The target is a Par3/HAL N-terminal domain-containing protein from Trypanosomatidae, and the sequence used may represent a single domain of it.

Target sequence: MRIFVHVREKVIKLECGDGTQNVIWLGNAAMVHYDSSFGQKYGSPKYIQKEGGTMCDPNARVCDVLDDNQHVFAVLDNIEEVVTDA

The binder is a 91-residue minibinder with the starting sequence: GLSLKEKYKKAIKRLEEDEEFQRSLGMPKKVKKLIIKFLKKILKMLNKGKSDKKIKKKIKKMHASFAKKGYGADLQIIKRYFNVNIVPLPQ

Computed backbone of the complex, before any changes:
């Protein structure tokens, strides 16, 4: 099965096989395809949202909660939003 | 910085012992077990003092095996979190 993951300005096509990965895997896999640095400066995936904003259970399996060719959004931890100089 | 041996030891330890981190990867259990086995094989070669050339050749062979099974992205996810050389890099 195939899922389209939106990360920032990019849409990343992921081949998931039988979809037995947990949904959060989509975020991790998308980041390694994001750029040559694996998107490290933009943080780590926090959760996956469907179109319309519904948050997926990160521990649900892809095949159980998503359809083939579905579009989802990877929401990242905001690493550079606020830097506390403590 | 951490030596290459220490990076492999840390990766194996987290993958075996840190359930929260394991859940954050989202990998199937069988894929995680294969990755741990891969890391342990390379660590064993490092502990035996195998040459860099032999280690790089083994990494390339094992990466090709994972890619053929469809697990190439999973190895790259591990590289992202542990900065270990488990995928061939263009150099």
């Amino acid at each position: 099965m195939r899922i389209f993951v939106h990360v920032r300005e990019k849409v990343i096509k992921l081949e998931c096989g039988d979809g037995t990965q947990n949904v959060i895997w989509l975020g991790n896999a998308a980041m390694v395809h994001y750029d040559s640095s694996f998107g490290q400066k933009y943080g780590s995936p926090k959760y996956i949202q469907k179109e319309g904003g519904t948050m997926c259970d990160p521990n649900a399996r892809v095949c159980d909660v998503l359809d083939d060719n579905q579009h989802v959004f990877a929401v990242l931890d905001n690493i550079e939003e606020v830097v506390t100089d403590a | 910085g951490l030596s290459l041996k220490e990076k492999y030891k840390k990766a194996i330890k987290r993958l075996e012992e840190d359930e929260e981190f394991q859940r954050s990867l989202g990998m199937p259990k069988k894929v995680k077990k294969l990755i741990i086995k891969f890391l342990k094989k390379i660590l064993k070669m490092l502990n035996k003092g195998k040459s860099d050339k032999k280690i790089k050749k083994k990494i390339k062979k094992m990466h090709a095996s994972f890619a053929k099974k469809g697990y190439g992205a999973d190895l790259q996810i591990i590289k992202r979190y542990f900065n270990v050389n488990i995928v061939p890099l263009p150099q």

The site centres on a helical stretch of the target bearing W25, N28, A29, M31, V32 and H33, flanked by T20 to N22 on one side and F38 to P45 on the other. The binder meets it with its fifth helix, which includes positions 73 to 81, and with the end of its second helix and the following loop, positions 24 to 28. All structures and effects described here are computed by a predictive model rather than measured, and real binding may differ. Each mutant is made from, and compared with, the current lead, which is initially the starting design.

Mutant 1 changes Q to F at position 76 and R to K at position 80. Binder Q76 rests against target V32 and F38, while R80 lies along M31, V32 and F38 and hydrogen-bonds to the backbone of F38 and G43. Relative to the current lead, the pair greatly weakens the predicted association. No reliable bound arrangement emerges. Lysine keeps the charge but lacks arginine's branched hydrogen-bonding group, and phenylalanine adds bulk, so either could be responsible.

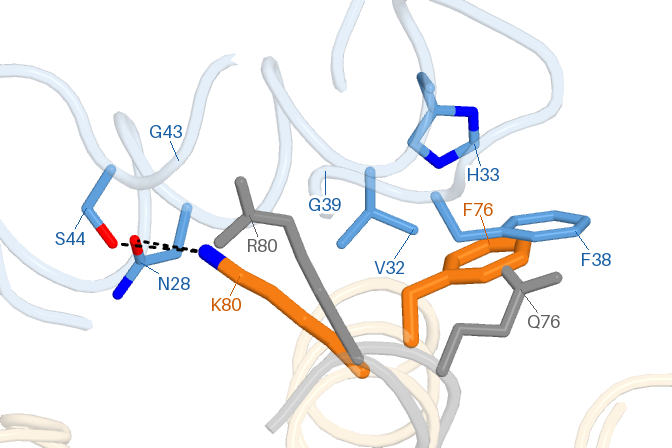
Q to F at position 76 and R to K at position 80 near target V32, F38 and G43, with old side chains in gray, new ones in orange and target residues in blue. Here and below, any dashes link polar atoms that lie close in one sampled model; the text follows the consensus of the predictions, so the two can differ.

Mutant 2 combines I to L at position 77 with R to K at position 80. Binder I77 sits against target W25, N28, A29 and V32, one helical turn from R80. Against the current lead, this is predicted to be a much poorer binder. Its placement on the target is uncertain. Both changes are chemically conservative, which suggests that at least one position depends on precise side-chain geometry.

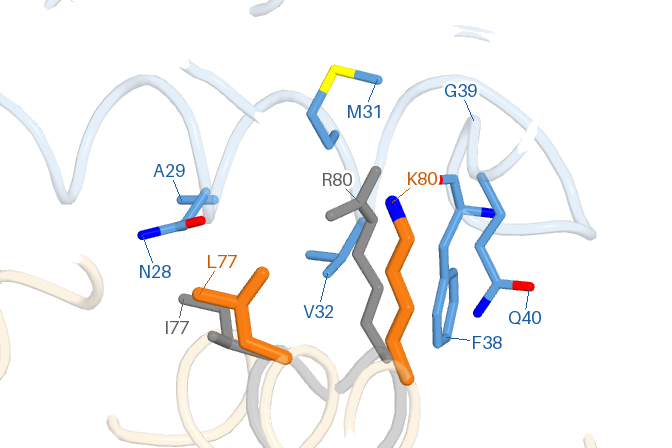
I to L at position 77 and R to K at position 80, overlaid on the lead's pose, near target N28, V32 and F38.

Mutant 3 carries L to F at position 25 and R to V at position 80. The backbone of binder L25 hydrogen-bonds to target N28, and R80 reaches the loop around target F38. With these changes, the modelled association seems to deteriorate sharply. The complex is no longer well defined. Valine cannot supply arginine's side-chain hydrogen bonds, although the accompanying change prevents assigning the loss to it.

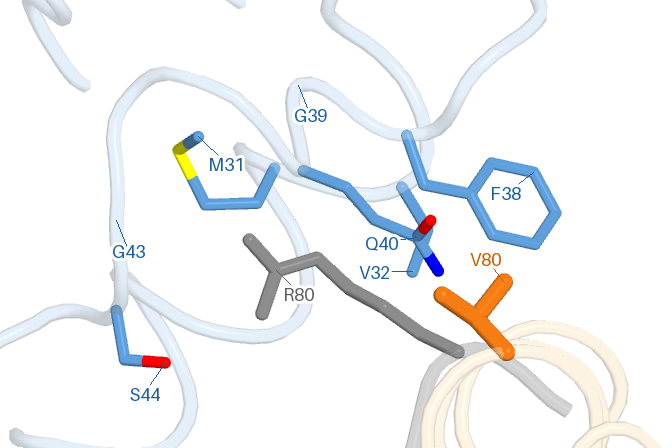
R to V at position 80, overlaid on the lead's pose, near target M31, V32, F38 and G43.

Mutant 4 has only I to L at position 77, the binder residue lying against target W25, N28, A29 and V32. Relative to the current lead, the change severely weakens the computed association. No dependable pose remains, so this change could by itself account for mutant 2. Leucine matches isoleucine in size and hydrophobicity but branches farther from the backbone, implying that shape matters on this patch.

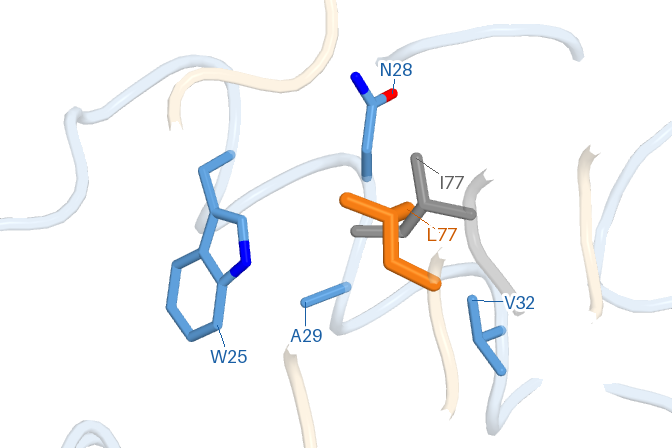
I to L at position 77 beside target W25, N28, A29 and V32.

Mutant 5 has only L to F at position 25, where the binder's main chain bonds to target N28. Against the current lead, the result is predicted to be a far poorer binder. The model cannot place it with confidence. A backbone contact does not directly explain this sensitivity, but the larger ring may displace the end of the second helix. This change would also suffice to explain mutant 3.

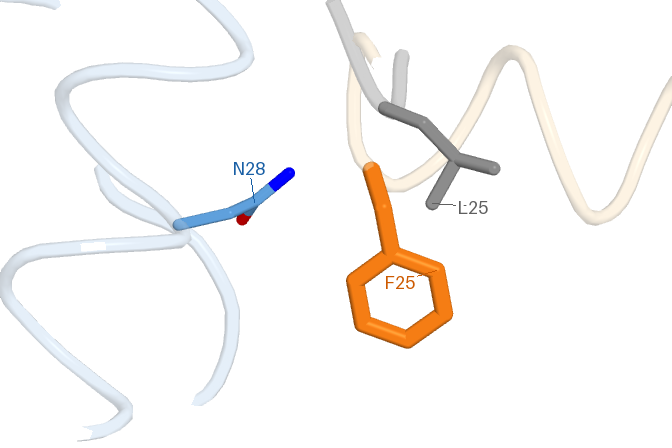
L to F at position 25 beside target N28.

Mutant 6 changes I to A at position 77, replacing the side chain that covers target W25, N28, A29 and V32. With alanine there, the predicted association seems to deteriorate markedly. No trustworthy contacts can be assigned. A methyl group probably leaves the patch underfilled, and the result with leucine suggests that volume must also come in a suitable shape.

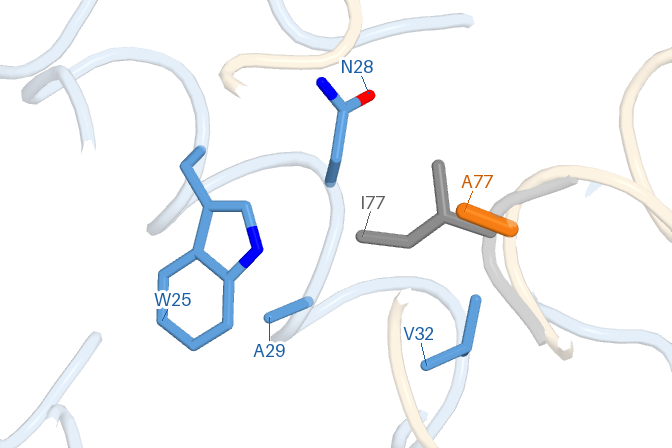
I to A at position 77, overlaid on the lead's pose, near target W25, N28, A29 and V32.

Mutant 7 changes R to Q at position 80, where arginine spans target M31, V32 and F38 and bonds to the backbone of F38 and G43. Relative to the current lead, this greatly weakens the modelled association. The binding mode becomes uncertain. Glutamine can donate hydrogen bonds, but it is shorter and uncharged, and probably cannot both cover the nonpolar surface and reach the loop.

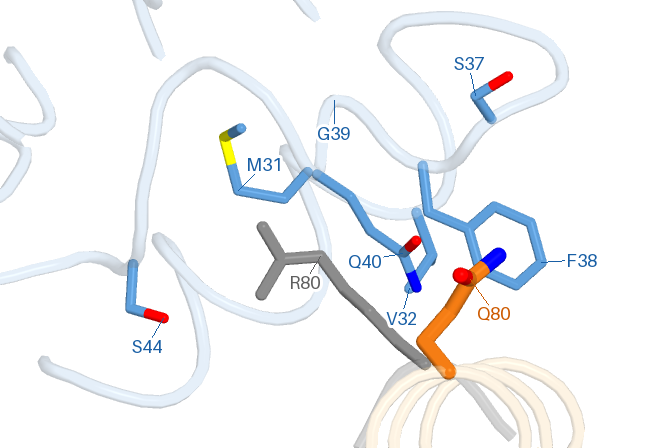
R to Q at position 80, overlaid on the lead's pose, near target M31, V32, F38 and Q40.

Mutant 8 pairs A to V at position 73 with I to R at position 77. Binder A73 only grazes target W25, V32 and H33, whereas I77 is seated against the target helix. Against the current lead, the pair is expected to give a much poorer binder. No convincing complex is obtained. A long, charged residue on a largely nonpolar patch is the likelier cause, given the earlier sensitivity of position 77, and the effect of valine is unresolved.

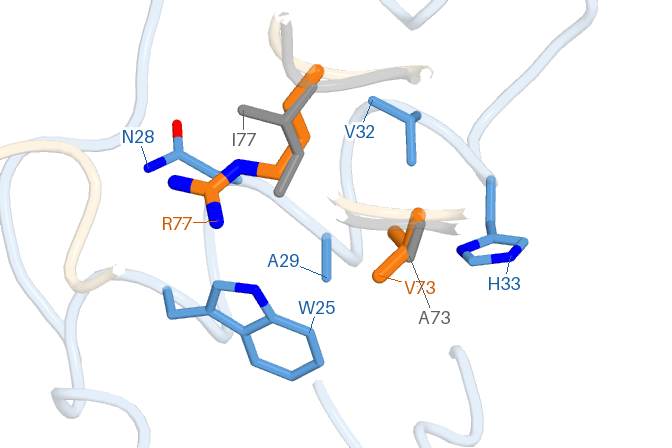
A to V at position 73 and I to R at position 77, overlaid on the lead's pose, near target W25, V32 and H33.

Mutant 9 changes G to H at position 26 and I to Q at position 77. Binder G26 forms a main-chain hydrogen bond with the backbone of target N22, and I77 contacts W25, N28, A29 and V32. With both changes, the computed association seems to deteriorate severely. The binder has no reliable placement. Glutamine brings a polar amide to the nonpolar patch and histidine may constrain the loop, but their effects cannot be separated.

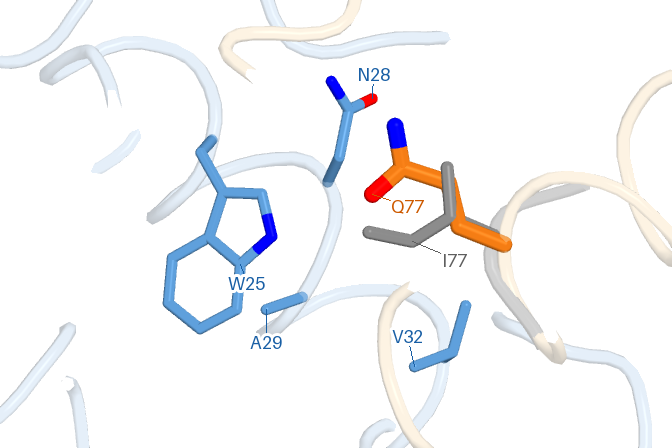
I to Q at position 77, overlaid on the lead's pose, near target W25, N28, A29 and V32.

Mutant 10 changes P to T at position 28 and Q to W at position 76. Binder P28 leans on target Q21, and Q76 on V32 and F38. Relative to the current lead, the pair sharply weakens the predicted association. The interface is poorly defined. As in mutant 1, an aromatic ring at position 76 may be too bulky, though both mutants carry a second change.

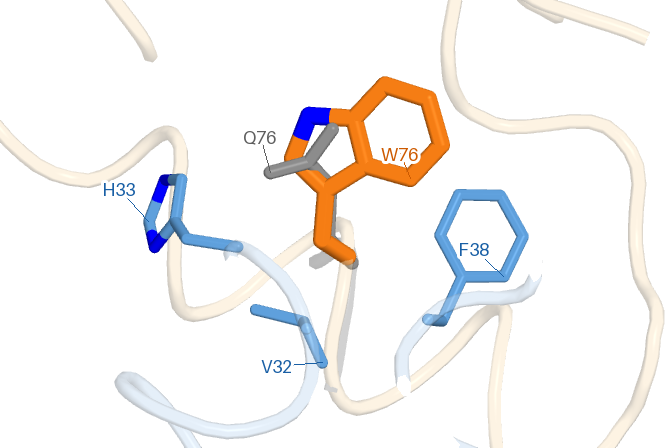
Q to W at position 76 beside target V32, H33 and F38.

Mutant 11 changes A to D at position 73, where alanine makes only marginal contact with target W25, V32 and H33. Against the current lead, this is predicted to be a better binder. D73 lies against target H33 and hydrogen-bonds to it. A short carboxylate suits a histidine partner, and the gain probably comes from turning a little-used position into a specific polar contact. This mutant becomes the current lead.

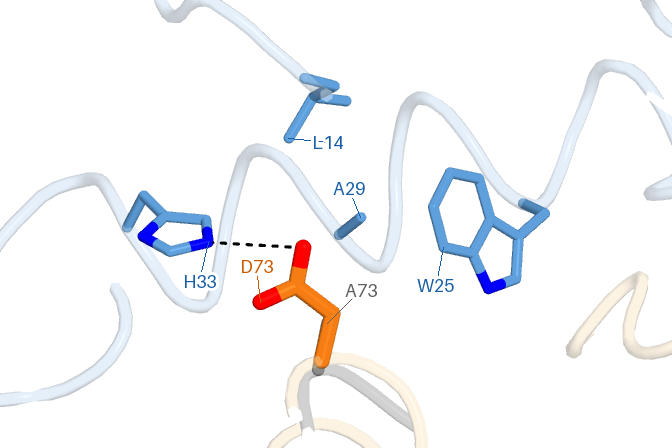
A to D at position 73 beside target L14, W25, A29 and H33.

Mutant 12 changes R to N at position 80, the binder residue bridging target M31 and V32 to the F38 loop. With asparagine there, the modelled association seems to deteriorate greatly. No credible pose is found, even with D73 present. Asparagine is shorter still than glutamine, reinforcing the inference that this site needs arginine's reach and hydrogen-bonding group.

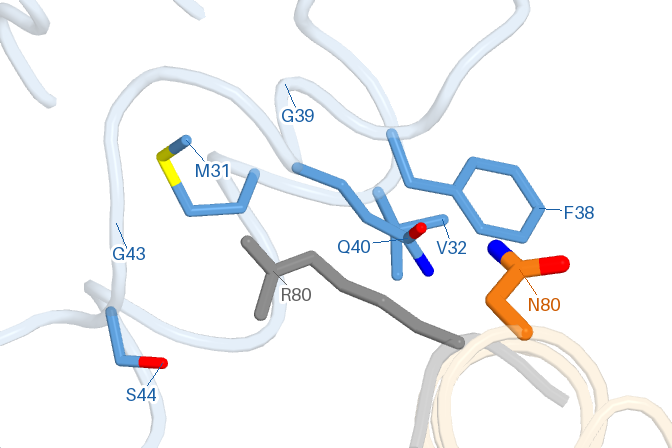
R to N at position 80, overlaid on the lead's pose, near target M31, V32, F38 and G43.

Mutant 13 changes M to Y at position 27, a binder loop residue that just brushes target W25. Relative to the current lead, this severely weakens the computed association. The bound orientation is uncertain. So slight a contact does not explain the loss, although a rigid ring might distort the loop where flexible methionine fits.

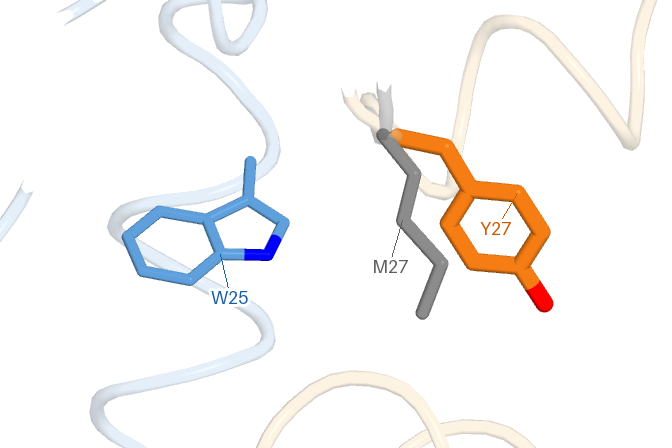
M to Y at position 27 beside target W25.

Mutant 14 combines G to V at position 26 with M to F at position 27. Binder G26 bonds to the backbone of target N22, and M27 lightly touches W25. Against the current lead, this is expected to be a far poorer binder. The model settles on no dependable complex. Branched valine may restrict the loop, and phenylalanine resembles the tyrosine just tested, so either could contribute.

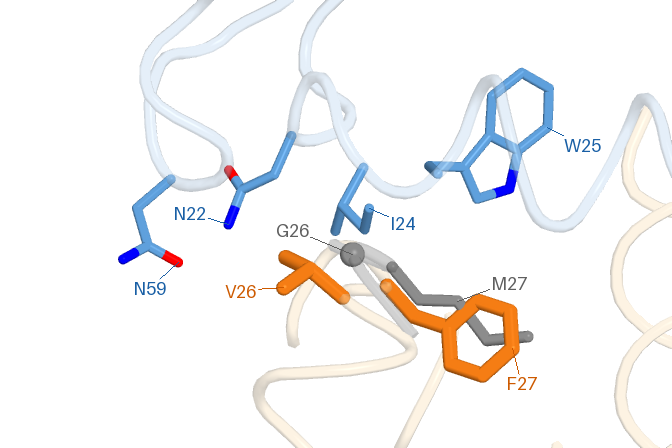
G to V at position 26 and M to F at position 27, overlaid on the lead's pose, near target N22, I24 and W25.

Mutant 15 changes P to E at position 28 and Q to L at position 76. In the current lead, binder P28 contacts target Q21 and Q76 contacts V32. With these changes, the predicted association seems to improve. E28 hydrogen-bonds to target T20 and rests against T20 and Q21, while L76 covers both V32 and F38; binder I77 loses its contact with V32. Glutamate plausibly suits the polar loop and leucine the nonpolar pair, but neither can be credited separately. This mutant becomes the current lead.

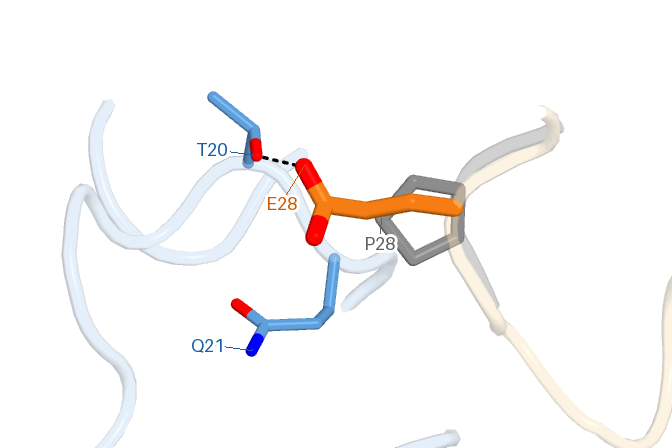
P to E at position 28 beside target T20 and Q21.

Mutant 16 changes D to M at position 73 and L to V at position 76. Binder D73 hydrogen-bonds to target H33, and L76 lies against V32 and F38. Relative to the current lead, the pair weakens the modelled association. M73 spreads over target L14, W25, A29 and H33 without the hydrogen bond, and V76 still touches V32 and F38. Elsewhere, binder I77 regains V32 and Y81 packs against target N28, while E28 loses Q21. Broader packing may fail to compensate for the lost polar contact, although the smaller valine could also be responsible.

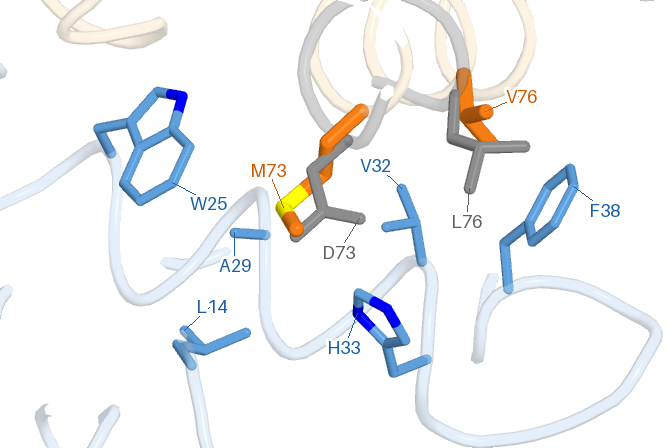
D to M at position 73 and L to V at position 76 near target L14, W25, V32, H33 and F38.

Mutant 17 changes G to E at position 26, where the binder loop pairs with the backbone of target N22. Against the current lead, this is predicted to be a much poorer binder. No reliable contacts can be identified. The loop may need a conformation accessible mainly to glycine, or lack room for a side chain, and either would also fit the mutants with histidine and valine here.

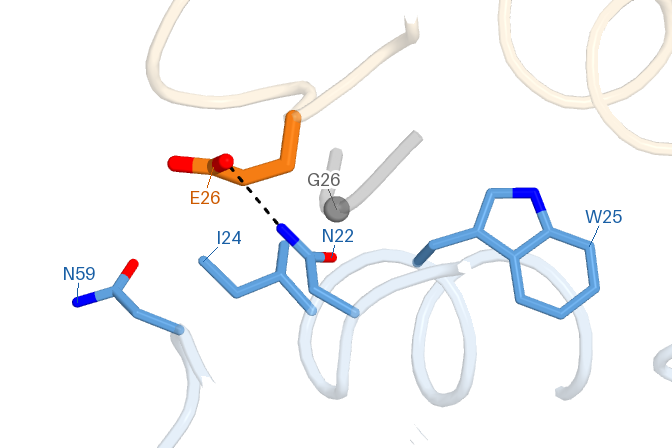
G to E at position 26 beside target N22, I24, W25 and N59.

The best design overall is mutant 15, which carries P to E at position 28, A to D at position 73 and Q to L at position 76. It is predicted to bind far better than the starting design, with a confidently modelled interface.

Final sequence: GLSLKEKYKKAIKRLEEDEEFQRSLGMEKKVKKLIIKFLKKILKMLNKGKSDKKIKKKIKKMHASFAKKGYGDDLLIIKRYFNVNIVPLPQ

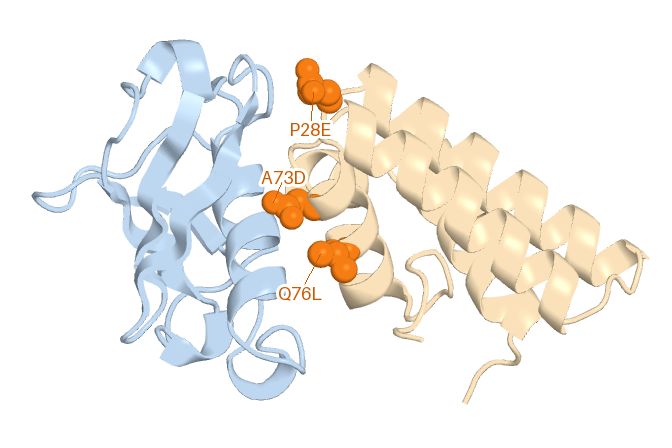
The final complex, with the target in pale blue, the binder in pale orange and side chains that differ from the start as orange spheres.

For this target, the predictions favor a helix anchored by isoleucine at binder position 77, against target W25, N28 and A29, and arginine at position 80, crossing M31 and V32 to bond with the backbone of F38 and G43. Binder D74 and Y81 add hydrogen bonds to target W25 and N28, and K79 rests on F38, though these positions are not varied. The predictions also favor keeping L25, G26 and M27 in the binder segment whose backbone engages target N28 and N22.

Around this core, the preferred additions are aspartate at position 73 for target H33 and, as a pair, glutamate at position 28 for T20 and leucine at position 76 for V32 and F38. The predictions argue against reshaping or shrinking position 77, shortening position 80, adding a side chain at position 26, and placing aromatic rings at positions 25 and 27. Less certainly, because these occur only alongside other changes, they also disfavor polar residues at position 77, aromatic residues at position 76, and trading the hydrogen bond at position 73 for nonpolar bulk.